# A nanobody against 5-carboxymethyl-2-hydroxymuconate delta-isomerase

The target is bacterial 5-carboxymethyl-2-hydroxymuconate delta-isomerase: MPHFIIDCSADILKKHSVDEIIKQVNSSAISTELFYKNDIKVRVNVFNKYSTGEIKEDFIHVFANIMEGRTMEQKANLSKTIVKDLVSLFPLVPHIGTNVIEFEKASYFNKNMLNPNYKFSMP

The starting nanobody, numbered sequentially along its chain: EVQLVESGGGLVQAGESLRLSCAASGSLGRIFLMGWYRQPPGKQREGVAAILSDGRTAYAESVKGRFAISKANAKNTVYLQMNSLRPEDTAVYYCKVLDDDGDYWGQGTQVTVSS

The predicted pose of the binder on its target:
Amino acid sequence: MPHFIIDCSADILKKHSVDEIIKQVNSSAISTELFYKNDIKVRVNVFNKYSTGEIKEDFIHVFANIMEGRTMEQKANLSKTIVKDLVSLFPLVPHIGTNVIEFEKASYFNKNMLNPNYKFSMP
Amino acid sequence: EVQLVESGGGLVQAGESLRLSCAASGSLGRIFLMGWYRQPPGKQREGVAAILSDGRTAYAESVKGRFAISKANAKNTVYLQMNSLRPEDTAVYYCKVLDDDGDYWGQGTQVTVSS
Repeated sequence: MPHFIIDCSADILKKHSVDEIIKQVNSSAISTELFYKNDIKVRVNVFNKYSTGEIKEDFIHVFANIMEGRTMEQKANLSKTIVKDLVSLFPLVPHIGTNVIEFEKASYFNKNMLNPNYKFSMP
Repeated sequence: EVQLVESGGGLVQAGESLRLSCAASGSLGRIFLMGWYRQPPGKQREGVAAILSDGRTAYAESVKGRFAISKANAKNTVYLQMNSLRPEDTAVYYCKVLDDDGDYWGQGTQVTVSS
């Protein structure tokens, strides 16, 4: 059920397409072994208008929205892995970041949970 | 504390070469990327070249074929060889280092290319 929402400046797309960015973040999330690979969802918002402090520069930011229950070390490794892989893809982009946000199991629901026999693929 | 010291800037004529160096010192973690940015007069700072820990390099289109980035891992030092310099290459050149703990910037070195 993890959702990776990517905000980026438009000019980074001169180097790599949206599809390449999606593929990289999907692969990074898989590599952490925290998720069933078929549950991972990735999407990109592209910005032409934004600010980055005193100097306007290119940026990429990933909001990793995941189910609660991971340790702080697992969450820290997730954000670090995503950033390192994106830096490798975009070595000249000065602002690359990722944060991890958890959602509560008790308030989460999806279509599959309408089936009373459904079991999560997570432990 | 981490400090980055750039050197090798100066005034040269178009077509000449310069070599910039940047030495990183202090409490560095494992370096992941070293790179060069430049700020031309009255313009935004832009990426010039970067080298990753595995040796892969990246260049701005405007400098491909003229500039070469390299590193000396034992010295935590990155170099930028700048050949066939043009007046458009005039800028303050900044070194950047990214390690496990964050990113660090140098103070900048002036490169001026006269026609």

Every structure and binding effect here is a computed prediction, with no laboratory measurement behind it.

## The CDR3 loop

Q: How would you characterise the binding outcome of p.Asp100Lys/p.Asp103Trp?

A: Predicted binding is impaired. In CDR3, Asp100 forms a salt bridge with target Lys84, and Asp103 grazes target Pro94. The variant has no reliable placement, perhaps because lysine brings like charges together or tryptophan crowds the edge. The starting design remains the incumbent.

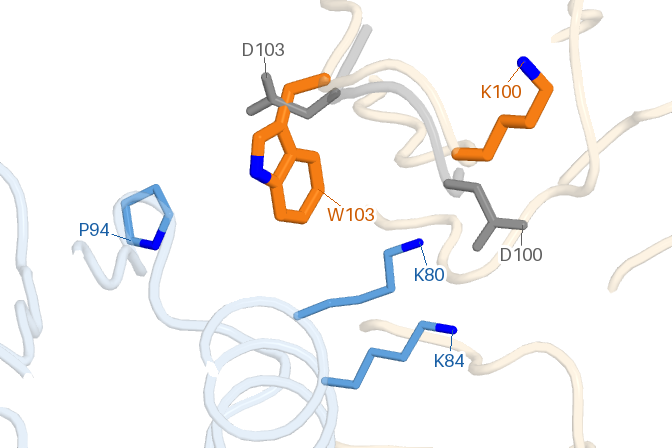
p.Asp100Lys/p.Asp103Trp near target Lys80, Lys84 and Pro94, with old side chains gray, new ones orange and target residues blue. These views use one predicted model apiece and draw its polar contacts as dashes; only those that persist from model to model count as bonds in the text.

Q: Hypothetically, would p.Arg56Leu/p.Lys96Ile/p.Asp100Tyr make binding worse or better?

A: Far worse, by prediction. CDR2's Arg56 brushes target Ser88, CDR3's Lys96 hydrogen-bonds to the backbone of target Pro94, and Asp100 holds the salt bridge. The replacements erase all three charges, and the model cannot settle on a complex.

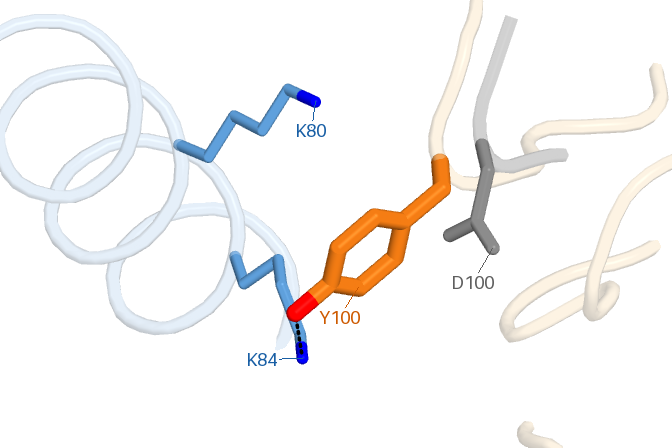
p.Asp100Tyr beside target Lys80 and Lys84.

Q: Is the p.Leu98Phe/p.Asp100Asn/p.Asp103Gln variant going to bind worse?

A: No, about equally in the model, so the incumbent stays. In CDR3, Phe98 rests against target Val87 as leucine does, and Gln103 still grazes target Pro94. Asn100 loses the salt bridge, which suggests that bond is dispensable in this combination.

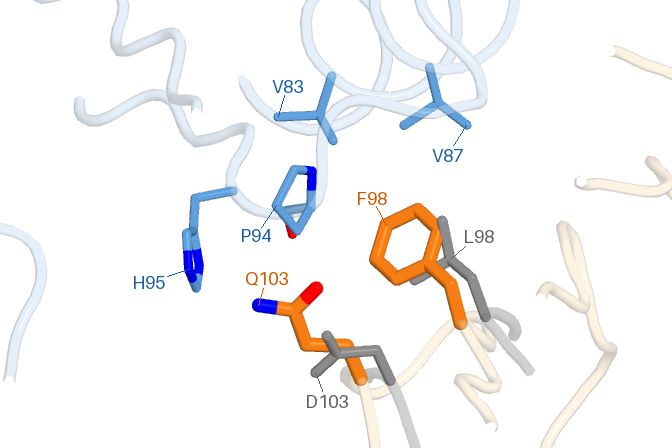
p.Leu98Phe and p.Asp103Gln with target Val83, Val87, Pro94 and His95.

## The rim of the interface

Q: What does p.Gly29Ser/p.Tyr59His mean for target engagement?

A: Probably no change. CDR1 position 29 has no lasting contact either way, and CDR2's His59 skims target Lys15 and Leu92 just as tyrosine does. Neither mutation is kept.

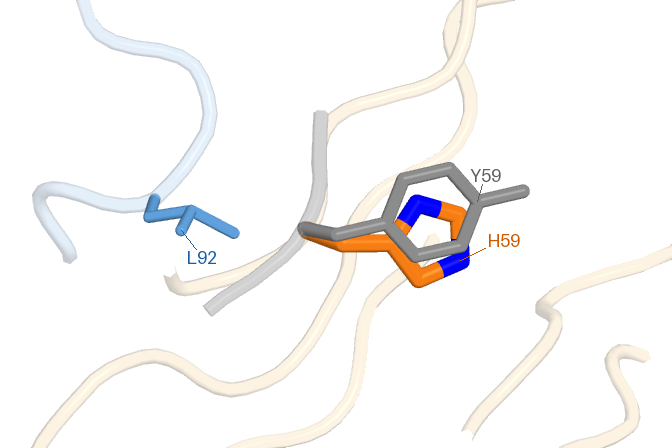
p.Tyr59His next to target Leu92.

Q: Does p.Leu98Tyr/p.Asp103Glu make the binder stickier?

A: No, it is predicted to be about equally sticky. Tyr98 still covers target Val87, and Glu103 stays marginal at target Pro94. The binder's Asp100 gains a backbone hydrogen bond to target Lys80, while framework Tyr37 loses one to the backbone of target Leu92, a trade that may cancel out.

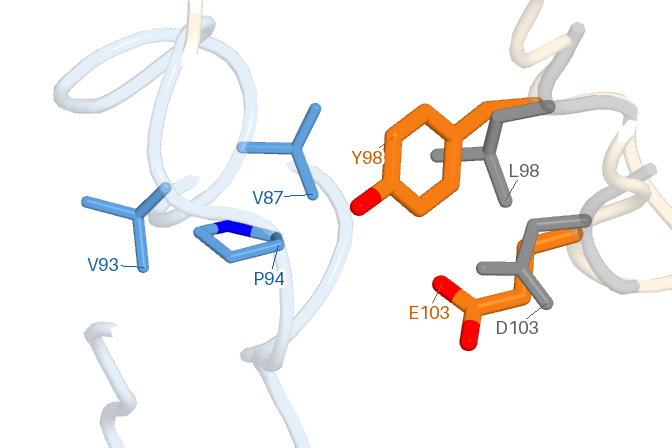
p.Leu98Tyr/p.Asp103Glu with target Val87, Val93 and Pro94.

Q: Could p.Gly29Ser/p.Asp54Ser cost the binder some grip?

A: No, the predicted grip tightens, making this the new incumbent. Neither position touches the target steadily, before or after, but the binder's Arg56 gains a hydrogen bond to the backbone of target Ser88. Removing nearby Asp54 from CDR2 might free that arginine, though this step does not isolate either mutation.

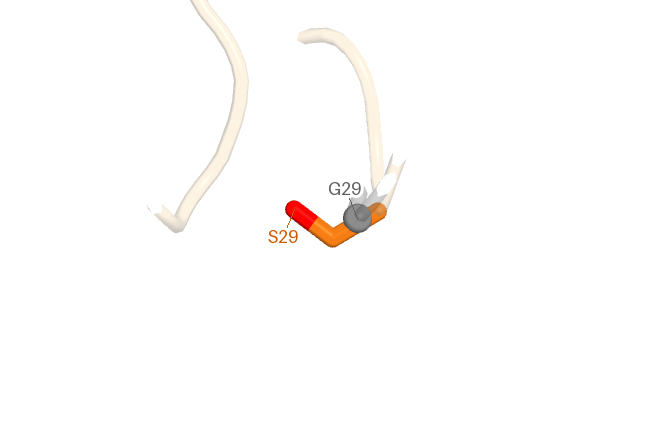
p.Gly29Ser, with no target residue close enough to draw.

## The helix around target Ser88

Q: What is the binding outcome of p.Arg56Val/p.Asp100Leu/p.Asp103Ile?

A: Predicted binding is severely impaired. These greasy side chains can supply neither Arg56's bond to target Ser88 nor Asp100's bridge to target Lys84, and Ile103 replaces an acid near target Pro94. No convincing complex emerges.

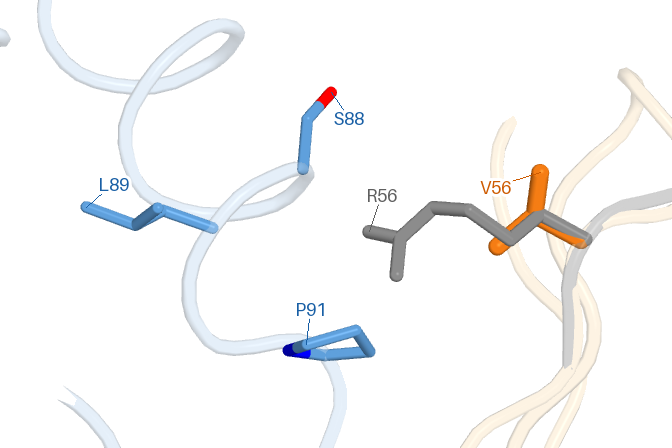
p.Arg56Val near target Ser88, Leu89 and Pro91.

Q: Would p.Phe32Thr/p.Arg56Gly make binding worse or better?

A: Much worse, the model says, and its placement is uncertain. CDR1's Phe32 lies across target Lys84 and Val87, a surface threonine is probably too small to cover. Gly56, meanwhile, has no side chain to reach target Ser88.

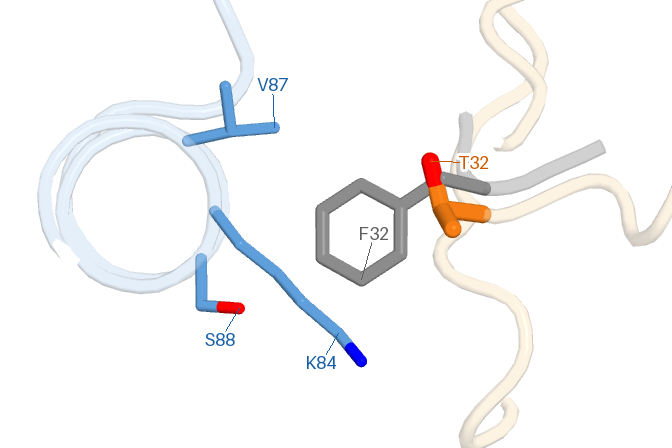
p.Phe32Thr facing target Lys84, Val87 and Ser88.

Q: Will the p.Tyr59His/p.Leu98Ile/p.Gly102Asp variant bind worse?

A: No, it is expected to bind about equally, and is not kept. The incumbent's Tyr59 has a backbone hydrogen bond to target Lys15, whereas His59 only brushes target Leu92. Ile98 slips off target Val87, and CDR3 position 102 stays out of steady contact. The contacts do not explain why these losses cost so little.

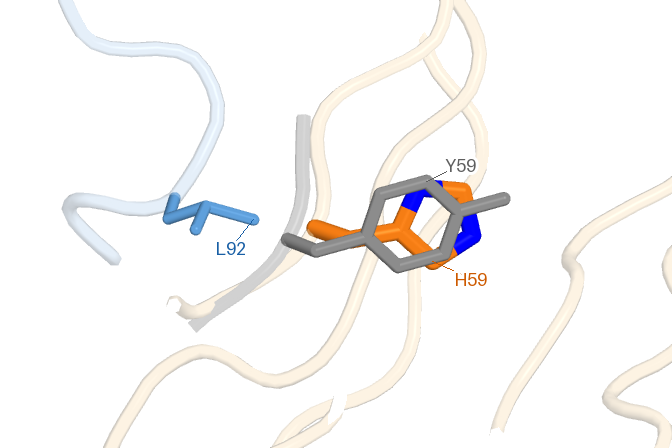
p.Tyr59His alongside target Leu92.

Q: What follows from p.Leu52Tyr/p.Asp103Glu for target engagement?

A: Probably far weaker engagement, with no dependable binding geometry. CDR2's Leu52 sits against target Ser88, where a long aromatic side chain may not fit. Glu103, near target Pro94, appeared in an earlier neutral step, so tyrosine is the likelier cause.

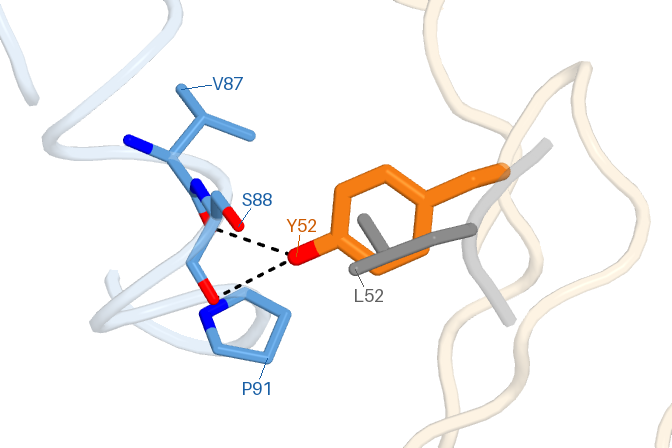
p.Leu52Tyr with target Val87, Ser88 and Pro91.

## Target Val87 and the Pro91 loop

Q: Does p.Phe32Ile/p.Ala50Gly make the binder stickier?

A: No, less sticky by prediction. Ile32 only skims target Lys84 and Val87, which phenylalanine covers. CDR2's Ala50 nestles against target Pro91, but Gly50 merely grazes target Leu92. Both smaller residues seem to give up useful nonpolar contact.

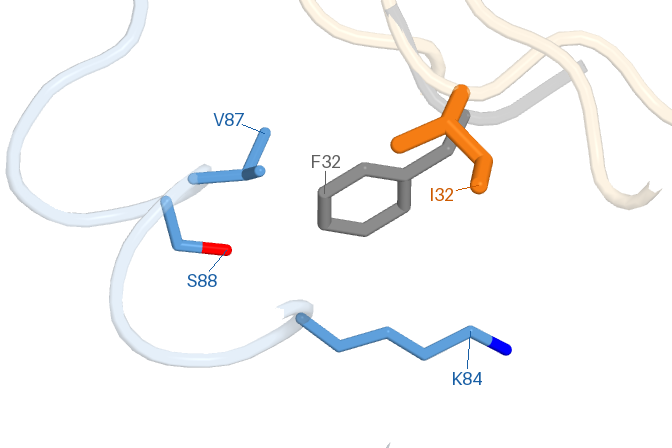
p.Phe32Ile opposite target Lys84, Val87 and Ser88.

Q: Could p.Arg56Ile/p.Ala58Ile/p.Lys96Asn cost the binder some grip?

A: Yes, the modelled grip loosens sharply, and no trustworthy complex forms. Ile56 cannot donate arginine's bond to target Ser88, and Asn96 may be too short to reach target Pro94. These changes obscure whether isoleucine suits CDR2 position 58, where alanine touches target Pro91.

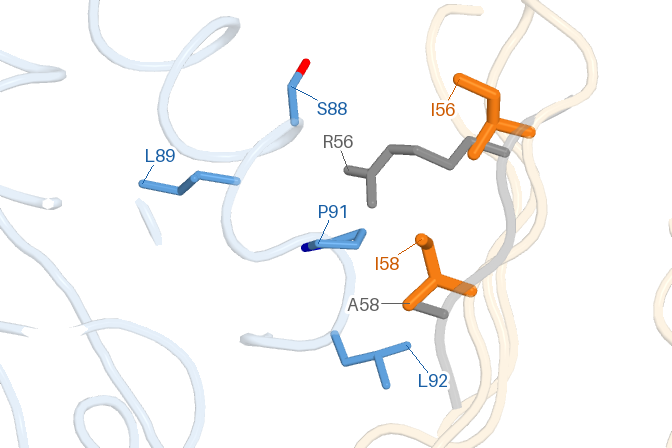
p.Arg56Ile and p.Ala58Ile near target Ser88, Leu89, Pro91 and Leu92.

Q: How would you characterise binding with p.Ala50Leu/p.Tyr59Trp?

A: Heavily impaired, in the prediction. Ala50 already meets target Pro91, so leucine may overfill that space, while tryptophan adds bulk where Tyr59 bonds to target Lys15. The binder cannot be placed with confidence.

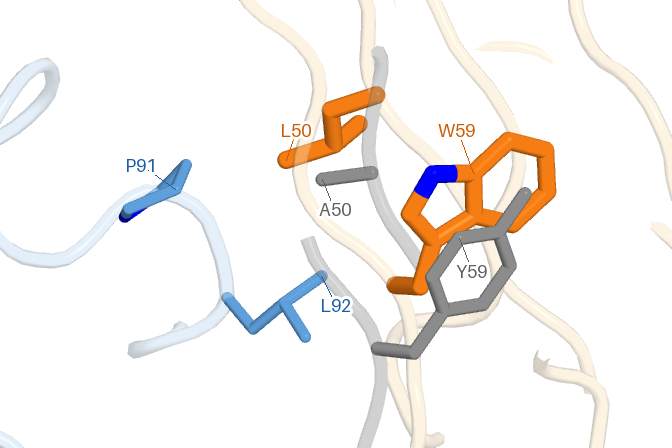
p.Ala50Leu/p.Tyr59Trp beside target Pro91 and Leu92.

Q: Hypothetically, is binding worse or better with p.Phe32Tyr/p.Tyr59Trp?

A: Worse, as computed. Trp59 preserves the backbone bond to target Lys15, but Tyr32 keeps only target Lys84 and lets go of Val87. The binder's Asp100 also switches its salt bridge from target Lys84 to Lys80. The added hydroxyl may displace the ring from its nonpolar seat.

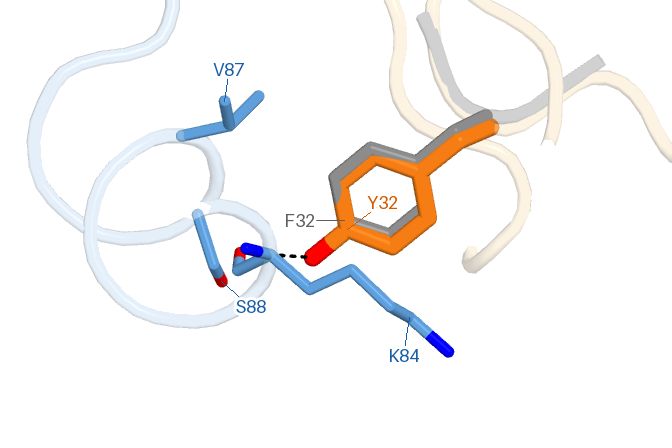
p.Phe32Tyr with target Lys84, Val87 and Ser88.

Q: Is the p.Leu52Phe/p.Arg56Ser/p.Leu98Ile variant going to bind worse?

A: Yes, far worse by prediction, with no reliable docking. Both binder contacts with target Ser88 are altered: Phe52 is bulkier than leucine, and Ser56 lacks arginine's reach. Ile98, opposite target Val87, was tolerated before and is less suspect.

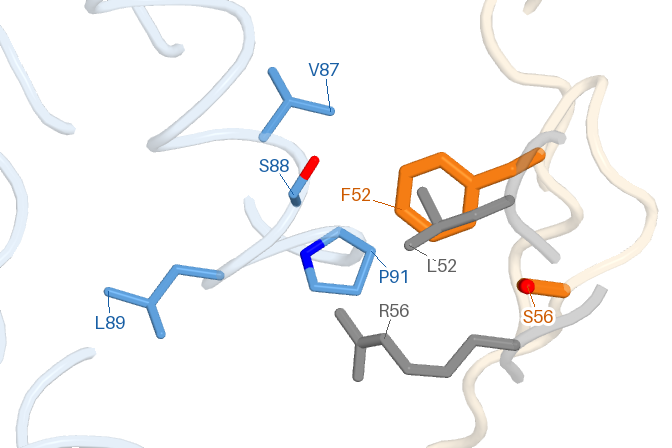
p.Leu52Phe and p.Arg56Ser near target Val87, Ser88, Leu89 and Pro91.

Q: What is the consequence of p.Ala58Val/p.Tyr59His/p.Leu98Ile for target engagement?

A: Probably much stronger engagement, and this becomes the incumbent. Val58 extends alanine's contact with target Pro91 to Leu92. His59 gives up the bond to target Lys15 and grazes Leu92, while Ile98 holds target Val87.

The framework joins in too: Gln44 hydrogen-bonds to target Asp58, Arg45 makes a backbone-to-backbone bond with target Lys56, and Tyr94 leans on target Ile55. His59 and Ile98 were neutral alongside p.Gly102Asp, which hints that valine's fuller fit matters, although it is never tested alone.

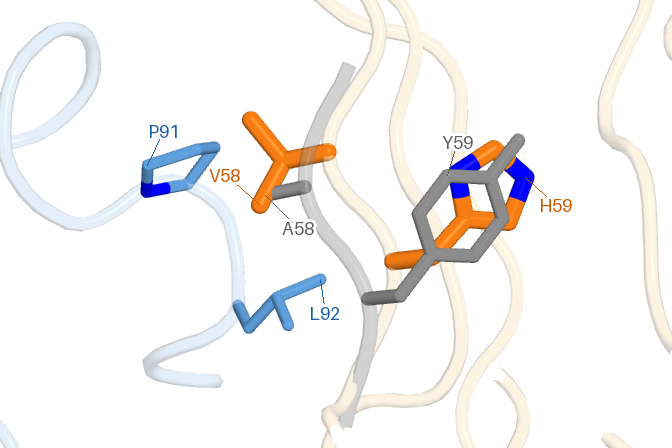
p.Ala58Val and p.Tyr59His against target Pro91 and Leu92.

## CDR3 and its neighbouring loops

Q: Does p.His59Trp/p.Asp100Trp make the binder stickier?

A: No, it is predicted to be far less sticky, and its position is unresolved. One large ring replaces His59's light touch on target Leu92, and another removes the salt bridge to target Lys84. Since a variant with Asn100 coped without that bridge, bulk may be the greater problem.

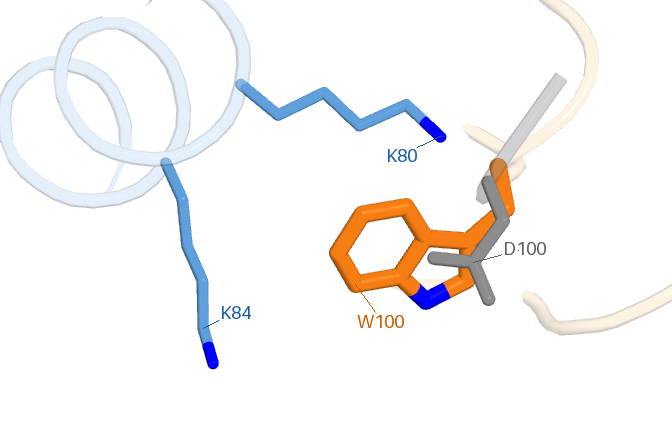
p.Asp100Trp near target Lys80 and Lys84.

Q: Could p.Arg56Pro/p.Ile98Val cost the binder some grip?

A: Yes, the predicted grip loosens greatly. Pro56 loses the bond to target Ser88, and the shorter Val98 no longer holds target Val87. The binder's Asp100 also loses target Lys84. A new hydrogen bond from framework Gln44 to target Asp11 apparently cannot compensate for releasing this helix.

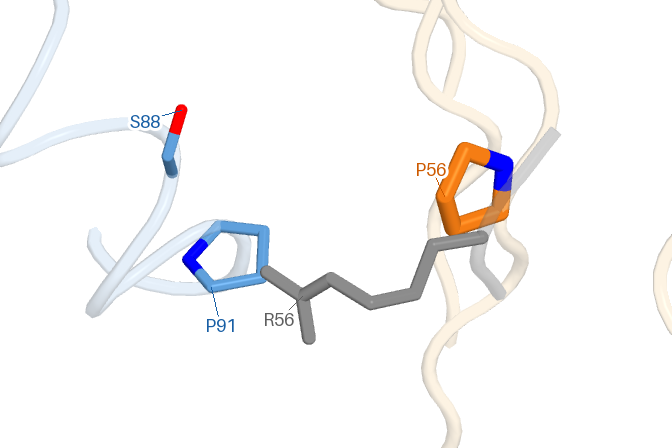
p.Arg56Pro beside target Ser88 and Pro91.

Q: What is the binding outcome of p.Phe32Trp/p.Lys96Tyr/p.Ile98Val?

A: Modelled binding is badly impaired, with no credible arrangement of the pair. Trp32 may crowd target Lys84 and Val87, Tyr96 removes the amine that bonds to target Pro94, and Val98 has less reach toward Val87. Their shares of the damage cannot be separated.

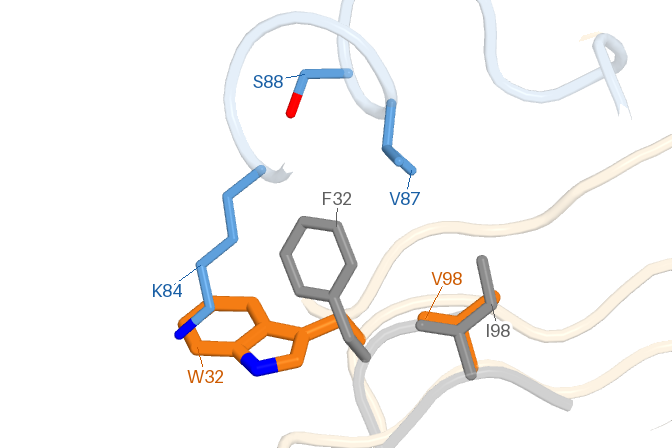
p.Phe32Trp and p.Ile98Val with target Lys84, Val87 and Ser88.

## The whole interface

The best design carries p.Gly29Ser/p.Asp54Ser/p.Ala58Val/p.Tyr59His/p.Leu98Ile. It is predicted to bind far better than the start, with moderate confidence in its interface.

Its sequence: EVQLVESGGGLVQAGESLRLSCAASGSLSRIFLMGWYRQPPGKQREGVAAILSSGRTVHAESVKGRFAISKANAKNTVYLQMNSLRPEDTAVYYCKVIDDDGDYWGQGTQVTVSS

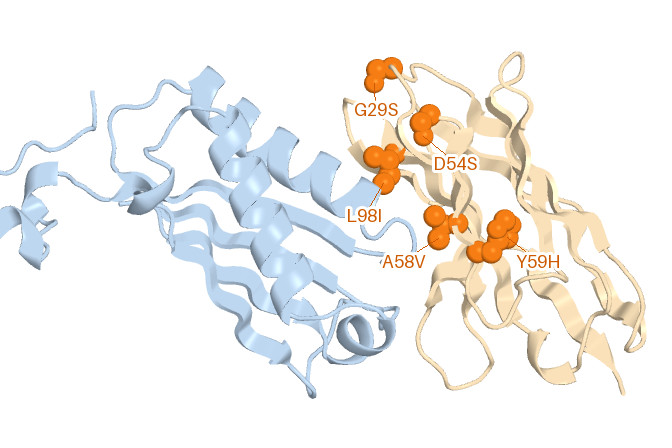
The final complex, with the target pale blue, the binder pale orange and side chains that differ from the start as orange spheres.

What does this target want? The predictions favor closely fitted nonpolar contacts. On the helix, that means binder Phe32 over target Lys84 and Val87, Leu52 against Ser88, and a hydrophobic side chain at least as large as leucine or isoleucine at position 98. Around target Pro91, Leu92 and Pro94, it means compact Ala50 and Val58, supported by Leu33, Tyr37 and Trp105.

They also favor long hydrogen-bond donors, binder Arg56 and Lys96, reaching the backbone at target Ser88 and Pro94. Position 100 suits a small acidic or polar residue facing target Lys84. Framework Gln44, Arg45 and Tyr94 hold the target loop from Ile55 to Asp58, including a salt bridge from Arg45 to Glu57. Binder positions 59 and 103 appear more forgiving.

The predictions argue against replacing Phe32, Arg56 or Lys96, enlarging positions 50 or 52, shrinking 50 to glycine or 98 to valine, and putting a positive or bulky residue at 100. Because every step combines mutations, these preferences are inferred from patterns across the variants.